Researcher: A tryptophan, with the largest of the aromatic side chains, sits on a strand of our target, the single-stranded DNA-binding protein from Enterobacteriaceae.

The target sequence is: MAKGINRVTLVGYLGQEPKIFREAEIAVAKLSLATSEEWTDKLTGEEKKQTEWHHVTLFGKLADVAEKFLHTGSLIFVEGQLQTHRWKDQSDIERYTTEIVVKHGGTMQMLGQATGTQSELLASSPIDFDEDA

The starting minibinder, with 91 residues, is: SRRFRLDSDEGRELAYRLVKLFLDVFYDEDDDDDNEDARELREIADLLRNGDPETGFAKLSAFAEKLREENGGSGIYYFFRLAFRVLRRNS

Predicted starting complex, target first:
């Protein structure tokens, strides 16, 4: 039986500067990515907007790209996987944190005009992902 | 370098910094005591830097194995694989 598919594709804008974490040869970037829907309220004529915030984690060379080229307002394309972490707080209540992780088989590409756009899609291939430490 | 180079001051500090990096990425260091895994990792970091580094490394390896069994395809475990590769190559 098929194992299912865990794949997320997003196009959106960074809401803040990437947070970059580095030690030795390991690089990680955490992004806050906004996607929005806009419409006009037919009863009032008022413009409406709804924004969803996504937490995206990049590893390796993609983290290097984020550090060098991404800024608040950058438009990016992301393809990654949902990962939910279960944890318990001090009151022993289970909490869940969901992120989009870009690793083996995922990609991130700069798009658009929000900041300088790179035309090349930066991707980790499944075969070479472990070599991008 | 061999896997036991962690008994040098530089090796212990590297291992400590890698555990702290993991905490920063996945457990938000600013919310110190809300997560049992984060507390265990802080204990490991303290052992690596201020205590018995062999015990610290053994606990870290056990933590990584637990994570592999529970979340083996995840980015959180992928980070641990990268960290152990770095530790094995450096002292």
């Amino acid at each position: 039986m098929a194992k299912g598919i865990n794949r997320v594709t997003l196009v959106g804008y960074l809401g803040q500067e990437p947070k970059i974490f580095r030690e030795a040869e390991i690089a990680v970037a955490k992004l806050s990515l906004a996607t929005s829907e806009e419409w006009t309220d037919k009863l009032t004529g008022e413009e409406k907007k709804q924004t969803e915030w996504h937490h995206v984690t990049l590893f390796g060379k993609l983290a290097d790209v984020a550090e060098k080229f991404l800024h608040t307002g950058s438009l990016i394309f992301v393809e990654g996987q949902l990962q939910t972490h279960r944890w318990k707080d001090q009151s022993d209540i289970e909490r869940y944190t969901t992120e989009i992780v870009v690793k083996h088989g995922g990609t991130m590409q700069m798009l658009g005009q929000a900041t300088g756009t790179q035309s090349e899609l930066l991707a980790s291939s499944p075969i070479d992902f472990d070599e991008d430490a | 370098s061999r896997r036991f180079r962690l008994d040098s001051d530089e090796g212990r500090e590297l291992a400590y910094r890698l555990v702290k990096l993991f905490l920063d990425v996945f457990y938000d260091e600013d919310d110190d005591d809300d997560n049992e895994d984060a507390r265990e990792l802080r204990e490991i970091a303290d052992l690596l830097r201020n205590g018995d580094p062999e015990t610290g490394f053994a606990k870290l390896s056990a933590f990584a194995e637990k994570l592999r069994e529970e979340n083996g395809g995840s980015g959180i475990y992928y980070f641990f694989r990268l960290a152990f590769r770095v530790l094995r190559r450096n002292s």

Modeller: All structures and outcomes here are computational predictions, not experimental measurements. The starting design cannot be placed reliably on the target.

Researcher: What does the binder edit S74G do?

Modeller: It scores level with the start, which remains the incumbent. Removing this loop side chain leaves the placement uncertain, so there are no contacts to interpret.

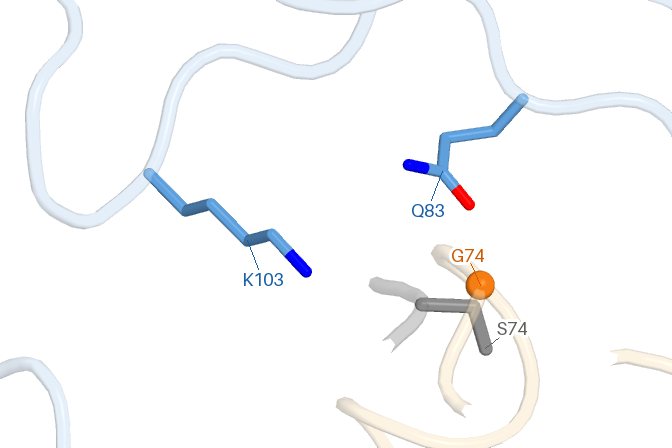
S74G near target Q83 and K103, with the old side chain gray, the new one orange and target residues blue. The close-ups each come from a single predicted structure, whose polar contacts are dashed; the text goes by what most predictions agree on, which may be fewer bonds.

Researcher: And L21M, in the first helix?

Modeller: It is predicted to improve binding and becomes the incumbent. A defined complex emerges, with the methionine against target F21, R22, E23, I26 and V28. Its flexible, unbranched chain may fit this partly hydrophobic strand surface better than leucine does.

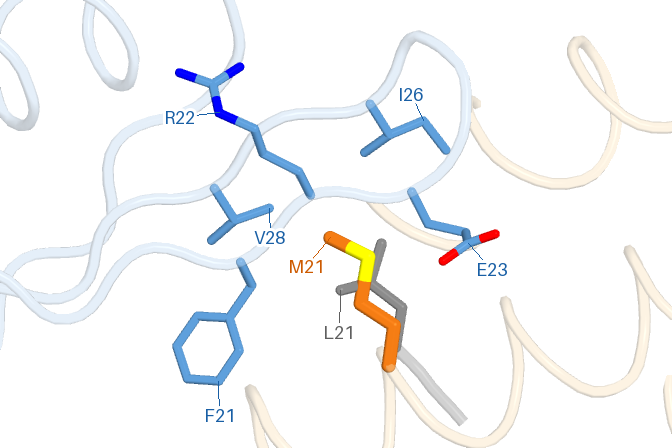
L21M with target F21, R22, E23, I26 and V28.

Researcher: What about S74E on that design?

Modeller: The calculation is indifferent, so the incumbent stays. The serine lies against target Q83 and hydrogen-bonds to it through the backbone, whereas glutamate forms a salt bridge with target K103. Binder G73 loses its own bond to K103, so gains and losses may cancel.

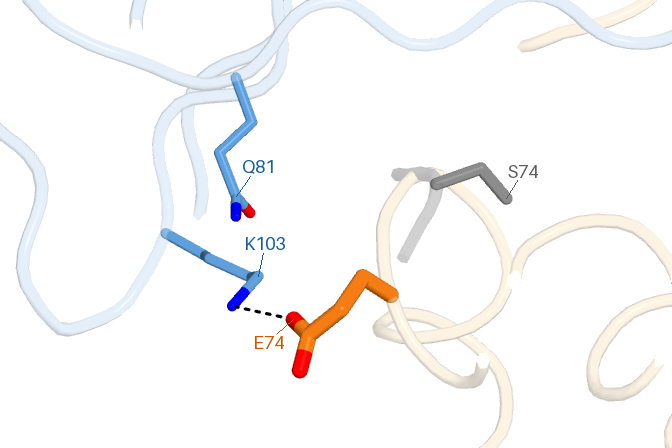
S74E with target Q81 and K103, the old binder overlaid on the new pose.

Researcher: How does G75R fare, in the fourth helix?

Modeller: It scores below the incumbent and is dropped. The glycine just grazes target F59, Q83 and V101, and with arginine the placement becomes uncertain. There is probably too little room for a long, charged side chain.

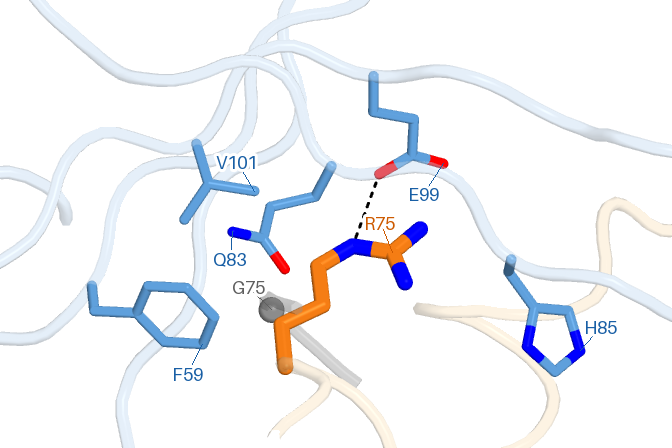
G75R with target F59, Q83, H85, E99 and V101.

Researcher: What happens with R17K/L18N, in the first helix?

Modeller: The pair is predicted to be severely damaging and is discarded. Binder R17 forms a salt bridge with target E23, and L18 brushes target E23 and I26. The variant has no reliable docking position. Lysine keeps the charge but alters the geometry, and asparagine suits helices poorly, so either could be responsible.

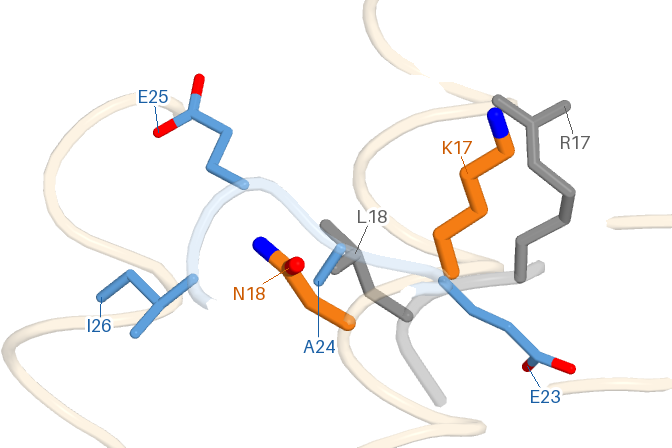
R17K/L18N with target E23, A24, E25 and I26.

Researcher: And V25A/G72P?

Modeller: This variant is superior by the score, and both edits carry forward. In the first helix, valine contacts target F21, V28 and K30, while alanine keeps only F21. Loop position 72 makes no lasting contact either way. Elsewhere, binder F26 gains target T57 and binder N71 hydrogen-bonds to target Q83, though binder F79 leaves target F59. The smaller side chain or stiffer loop may let the binder settle differently.

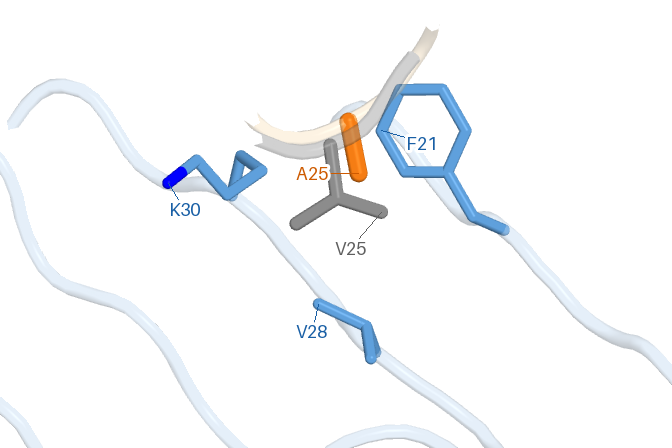
V25A with target F21, V28 and K30.

Researcher: What does L18Y/N35Q give?

Modeller: The calculation disfavors it, and the incumbent stands. Leucine rests on target E23, while tyrosine adds a hydrogen bond to its backbone and reaches target I26. Loop residue 35 lies on target W87 as either amide. Binder V86 loses I26, perhaps displaced by the tyrosine, but the edits are not separated.

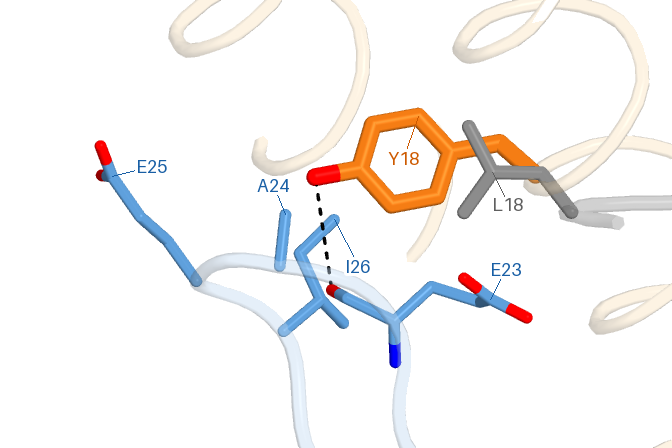
L18Y with target E23, A24, E25 and I26.

Researcher: How about A25V/L67G?

Modeller: It is inferior by the score and is not kept. Valine regains target V28 and a backbone bond to target K30, but the binder shifts, losing its contacts from F26 to target T57 and N71 to target Q83. Position 67 stays off the interface, yet glycine there could weaken the third helix, so valine cannot be singled out.

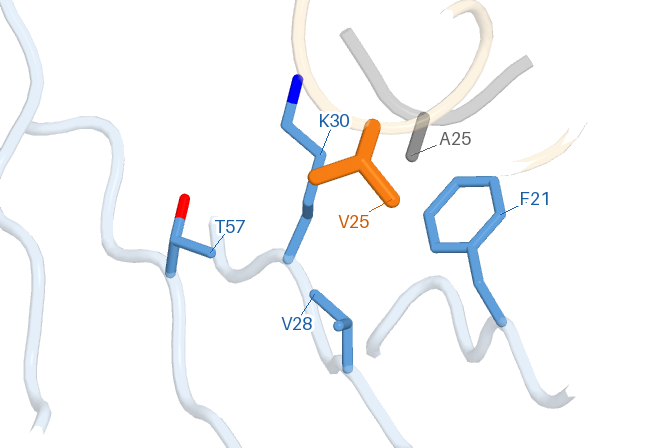
A25V with target F21, V28, K30 and T57.

Researcher: And G73P/A83E?

Modeller: That scores far below the incumbent, which stays. The backbone of binder G73 hydrogen-bonds to target K103, and binder A83, in the fourth helix, skims target I26. After the edits, no dependable arrangement remains. Proline may distort the loop, or glutamate may bring a charge too near a hydrophobic surface.

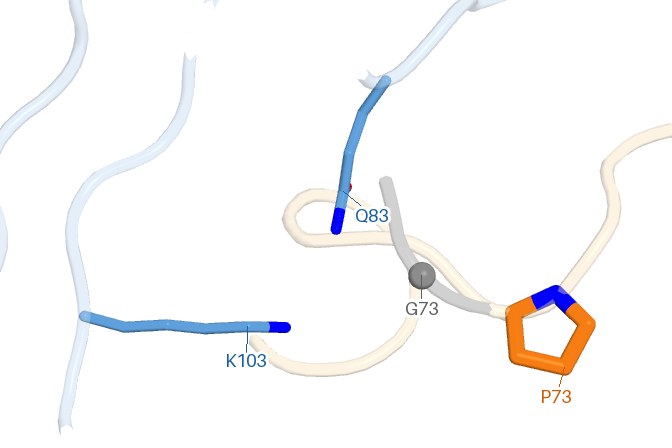
G73P with target Q83 and K103.

Researcher: What about I76A, also in the fourth helix?

Modeller: It is predicted to be advantageous and gives the new incumbent. Isoleucine presses on target H85, whereas alanine only brushes target E99. Binder G73 gains a backbone hydrogen bond to target Q83, suggesting that less bulk lets the neighboring loop fit against the strand.

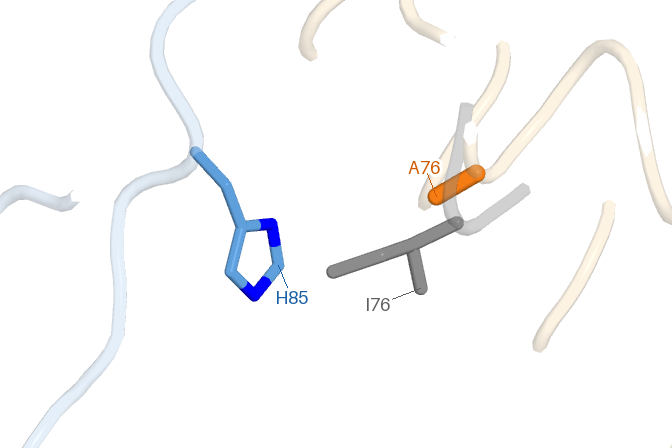
I76A with target H85.

Researcher: How does A25I/N35S compare?

Modeller: It is predicted to be tolerated, without gain, so neither edit is adopted. Isoleucine extends the contact from target F21 to V28 and K30, while serine holds target W87 more loosely than asparagine. Binder D32 reaches W87 and binder L82 reaches target F59, but binder F79 loses V28. Packing seems mainly redistributed.

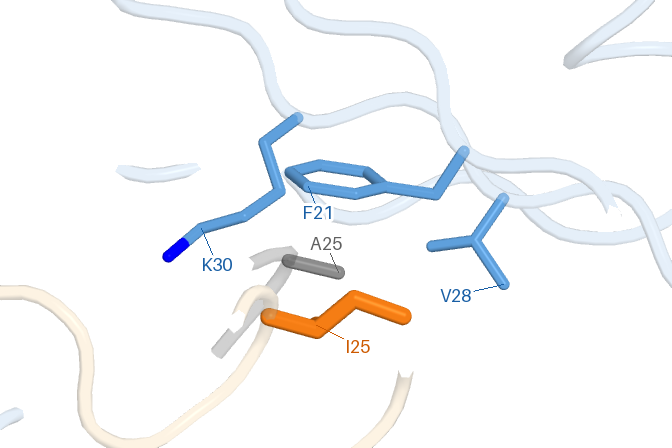
A25I with target F21, V28 and K30.

Researcher: And D32A/N35S?

Modeller: The calculation favors this pair, and both join the incumbent. The aspartate has no persistent partner, but alanine packs against target W87, as does the serine. A methyl group plausibly suits the indole ring better than a carboxylate. Binder E29 also gains a salt bridge to target K19, and binder N71 and G75 gain hydrogen bonds to target T84 and E99. Neither edit appears alone, so they share the credit.

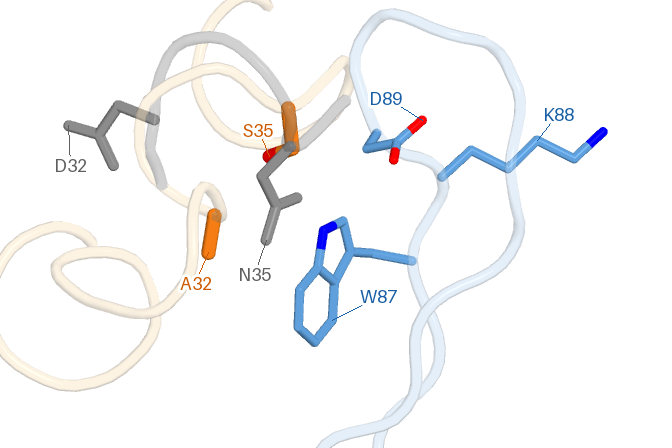
D32A/N35S with target W87, K88 and D89.

Researcher: What does M21R do?

Modeller: It is predicted to impair binding greatly, so methionine stays. Arginine still lies along target F21, R22 and E23, adding a salt bridge to E23 and a hydrogen bond to the R22 backbone. However, it gives up target I26 and V28, and binder E29 loses target K19. The new polar bonds apparently cannot replace the hydrophobic fit.

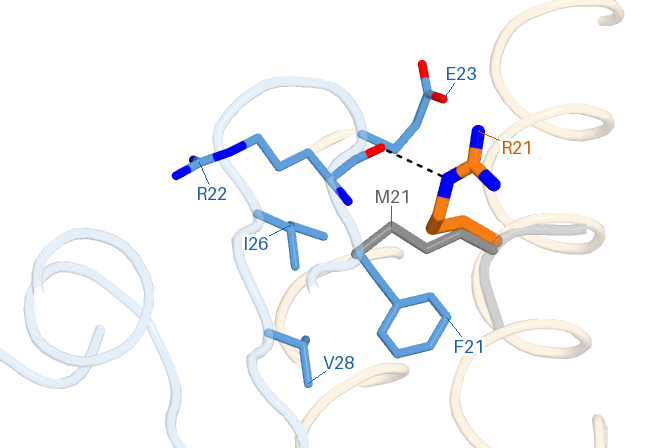
M21R with target F21, R22, E23, I26 and V28.

Researcher: What about F26A/E29M?

Modeller: This variant is far inferior by the score and is set aside. Binder F26, in the first helix, lightly contacts target K30, F59 and E99, and loop residue E29 pairs with target K19. Neither replacement keeps a stable contact. The binder moves, breaking its bonds from E36, E70 and N71 to target K88, R86 and T84. The ring, the charge or both may hold it in register.

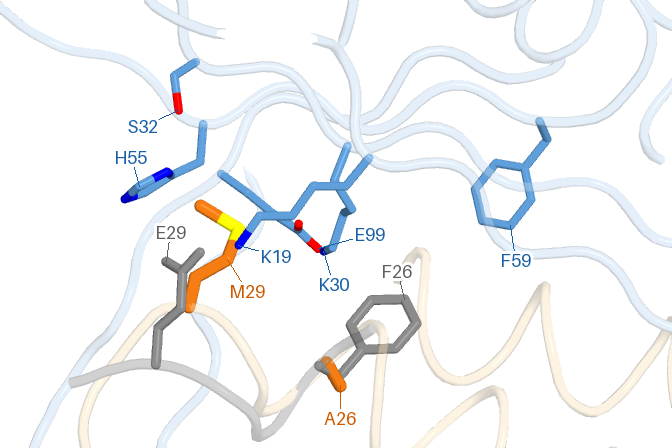
F26A/E29M with target K19, K30, S32, H55, F59 and E99.

Researcher: And N71S, in the loop before the fourth helix?

Modeller: It scores about even, leaving the incumbent in place. Asparagine hydrogen-bonds to target Q83 and the T84 backbone. Serine instead rests on target H85 and bonds to the R86 backbone. Either small polar residue seems able to find a partner along this strand.

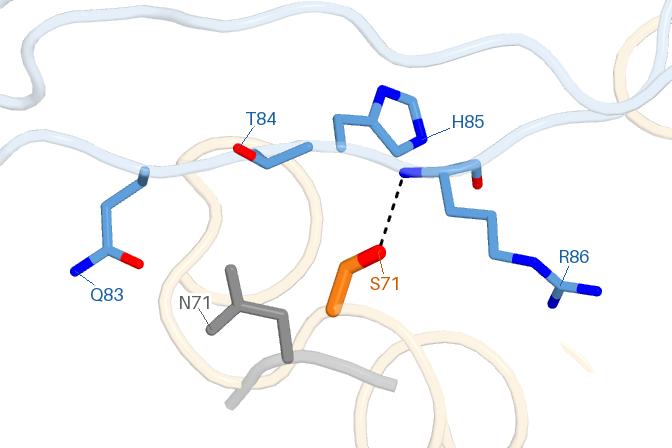
N71S with target Q83, T84, H85 and R86.

Researcher: How does D31E/E36S fare?

Modeller: Predicted binding is essentially unchanged, and the pair is not retained. Loop residue 31 goes from no regular partner to a salt bridge with target R95, while binder E29 loses its bridge to target K19. Position 36, in the second helix, keeps its backbone-to-backbone bond with target K88, which needs no particular side-chain chemistry.

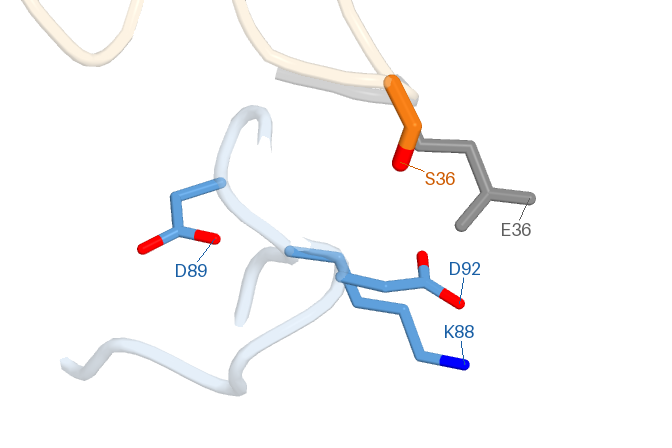
E36S with target K88, D89 and D92.

Researcher: And E70Q, in the third helix?

Modeller: The score hardly distinguishes them, so glutamate stays. Glutamine loses the salt bridge to target R86 but still lies against it. That charge pairing seems to contribute little.

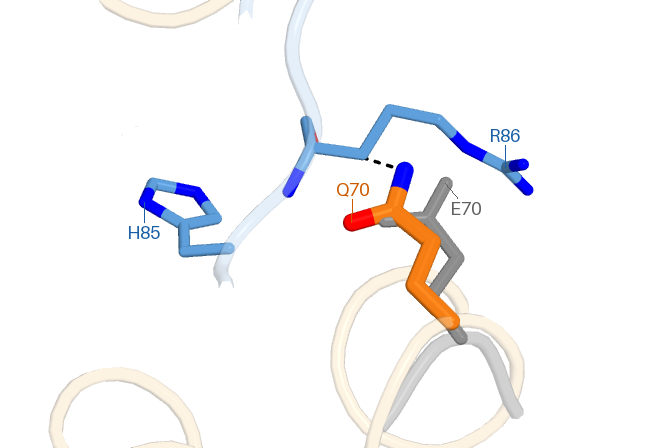
E70Q with target H85 and R86.

Researcher: Which design is best overall?

Modeller: The one carrying L21M/V25A/D32A/N35S/G72P/I76A. It scores far above the start and has a confidently modelled interface.

Its sequence is: SRRFRLDSDEGRELAYRLVKMFLDAFYDEDDADDSEDARELREIADLLRNGDPETGFAKLSAFAEKLREENPGSGAYYFFRLAFRVLRRNS

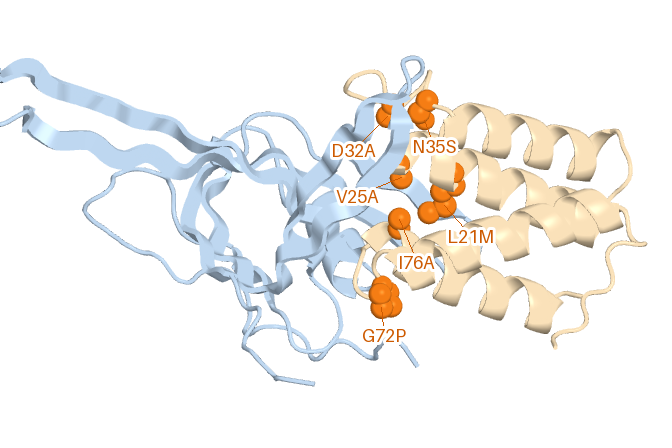
The final complex, target pale blue and binder pale orange, with side chains that differ from the start as orange spheres.

Researcher: So what does this target want from a binder?

Modeller: The predictions favor hydrophobic cover for its strands. Methionine at binder position 21 spans target F21, I26 and V28, while binder Y78, F79, L82 and V86 together cover target I26, V28 and F59. Small residues at binder 32 and 35 suit target W87, and small ones at 75 and 76 appear to permit a close approach.

Around this, the favored design pairs binder R17, E29 and R89 with target E23, K19 and E25, and uses binder Y27, E36 and N71 for hydrogen bonds. Binder positions 70, 71 and 74 accept the polar alternatives tried.

The calculations argue against arginine at binder 21 or 75, and against the paired edits R17K/L18N, G73P/A83E and F26A/E29M. An added salt bridge is no guarantee of better predicted binding, especially when it costs hydrophobic packing.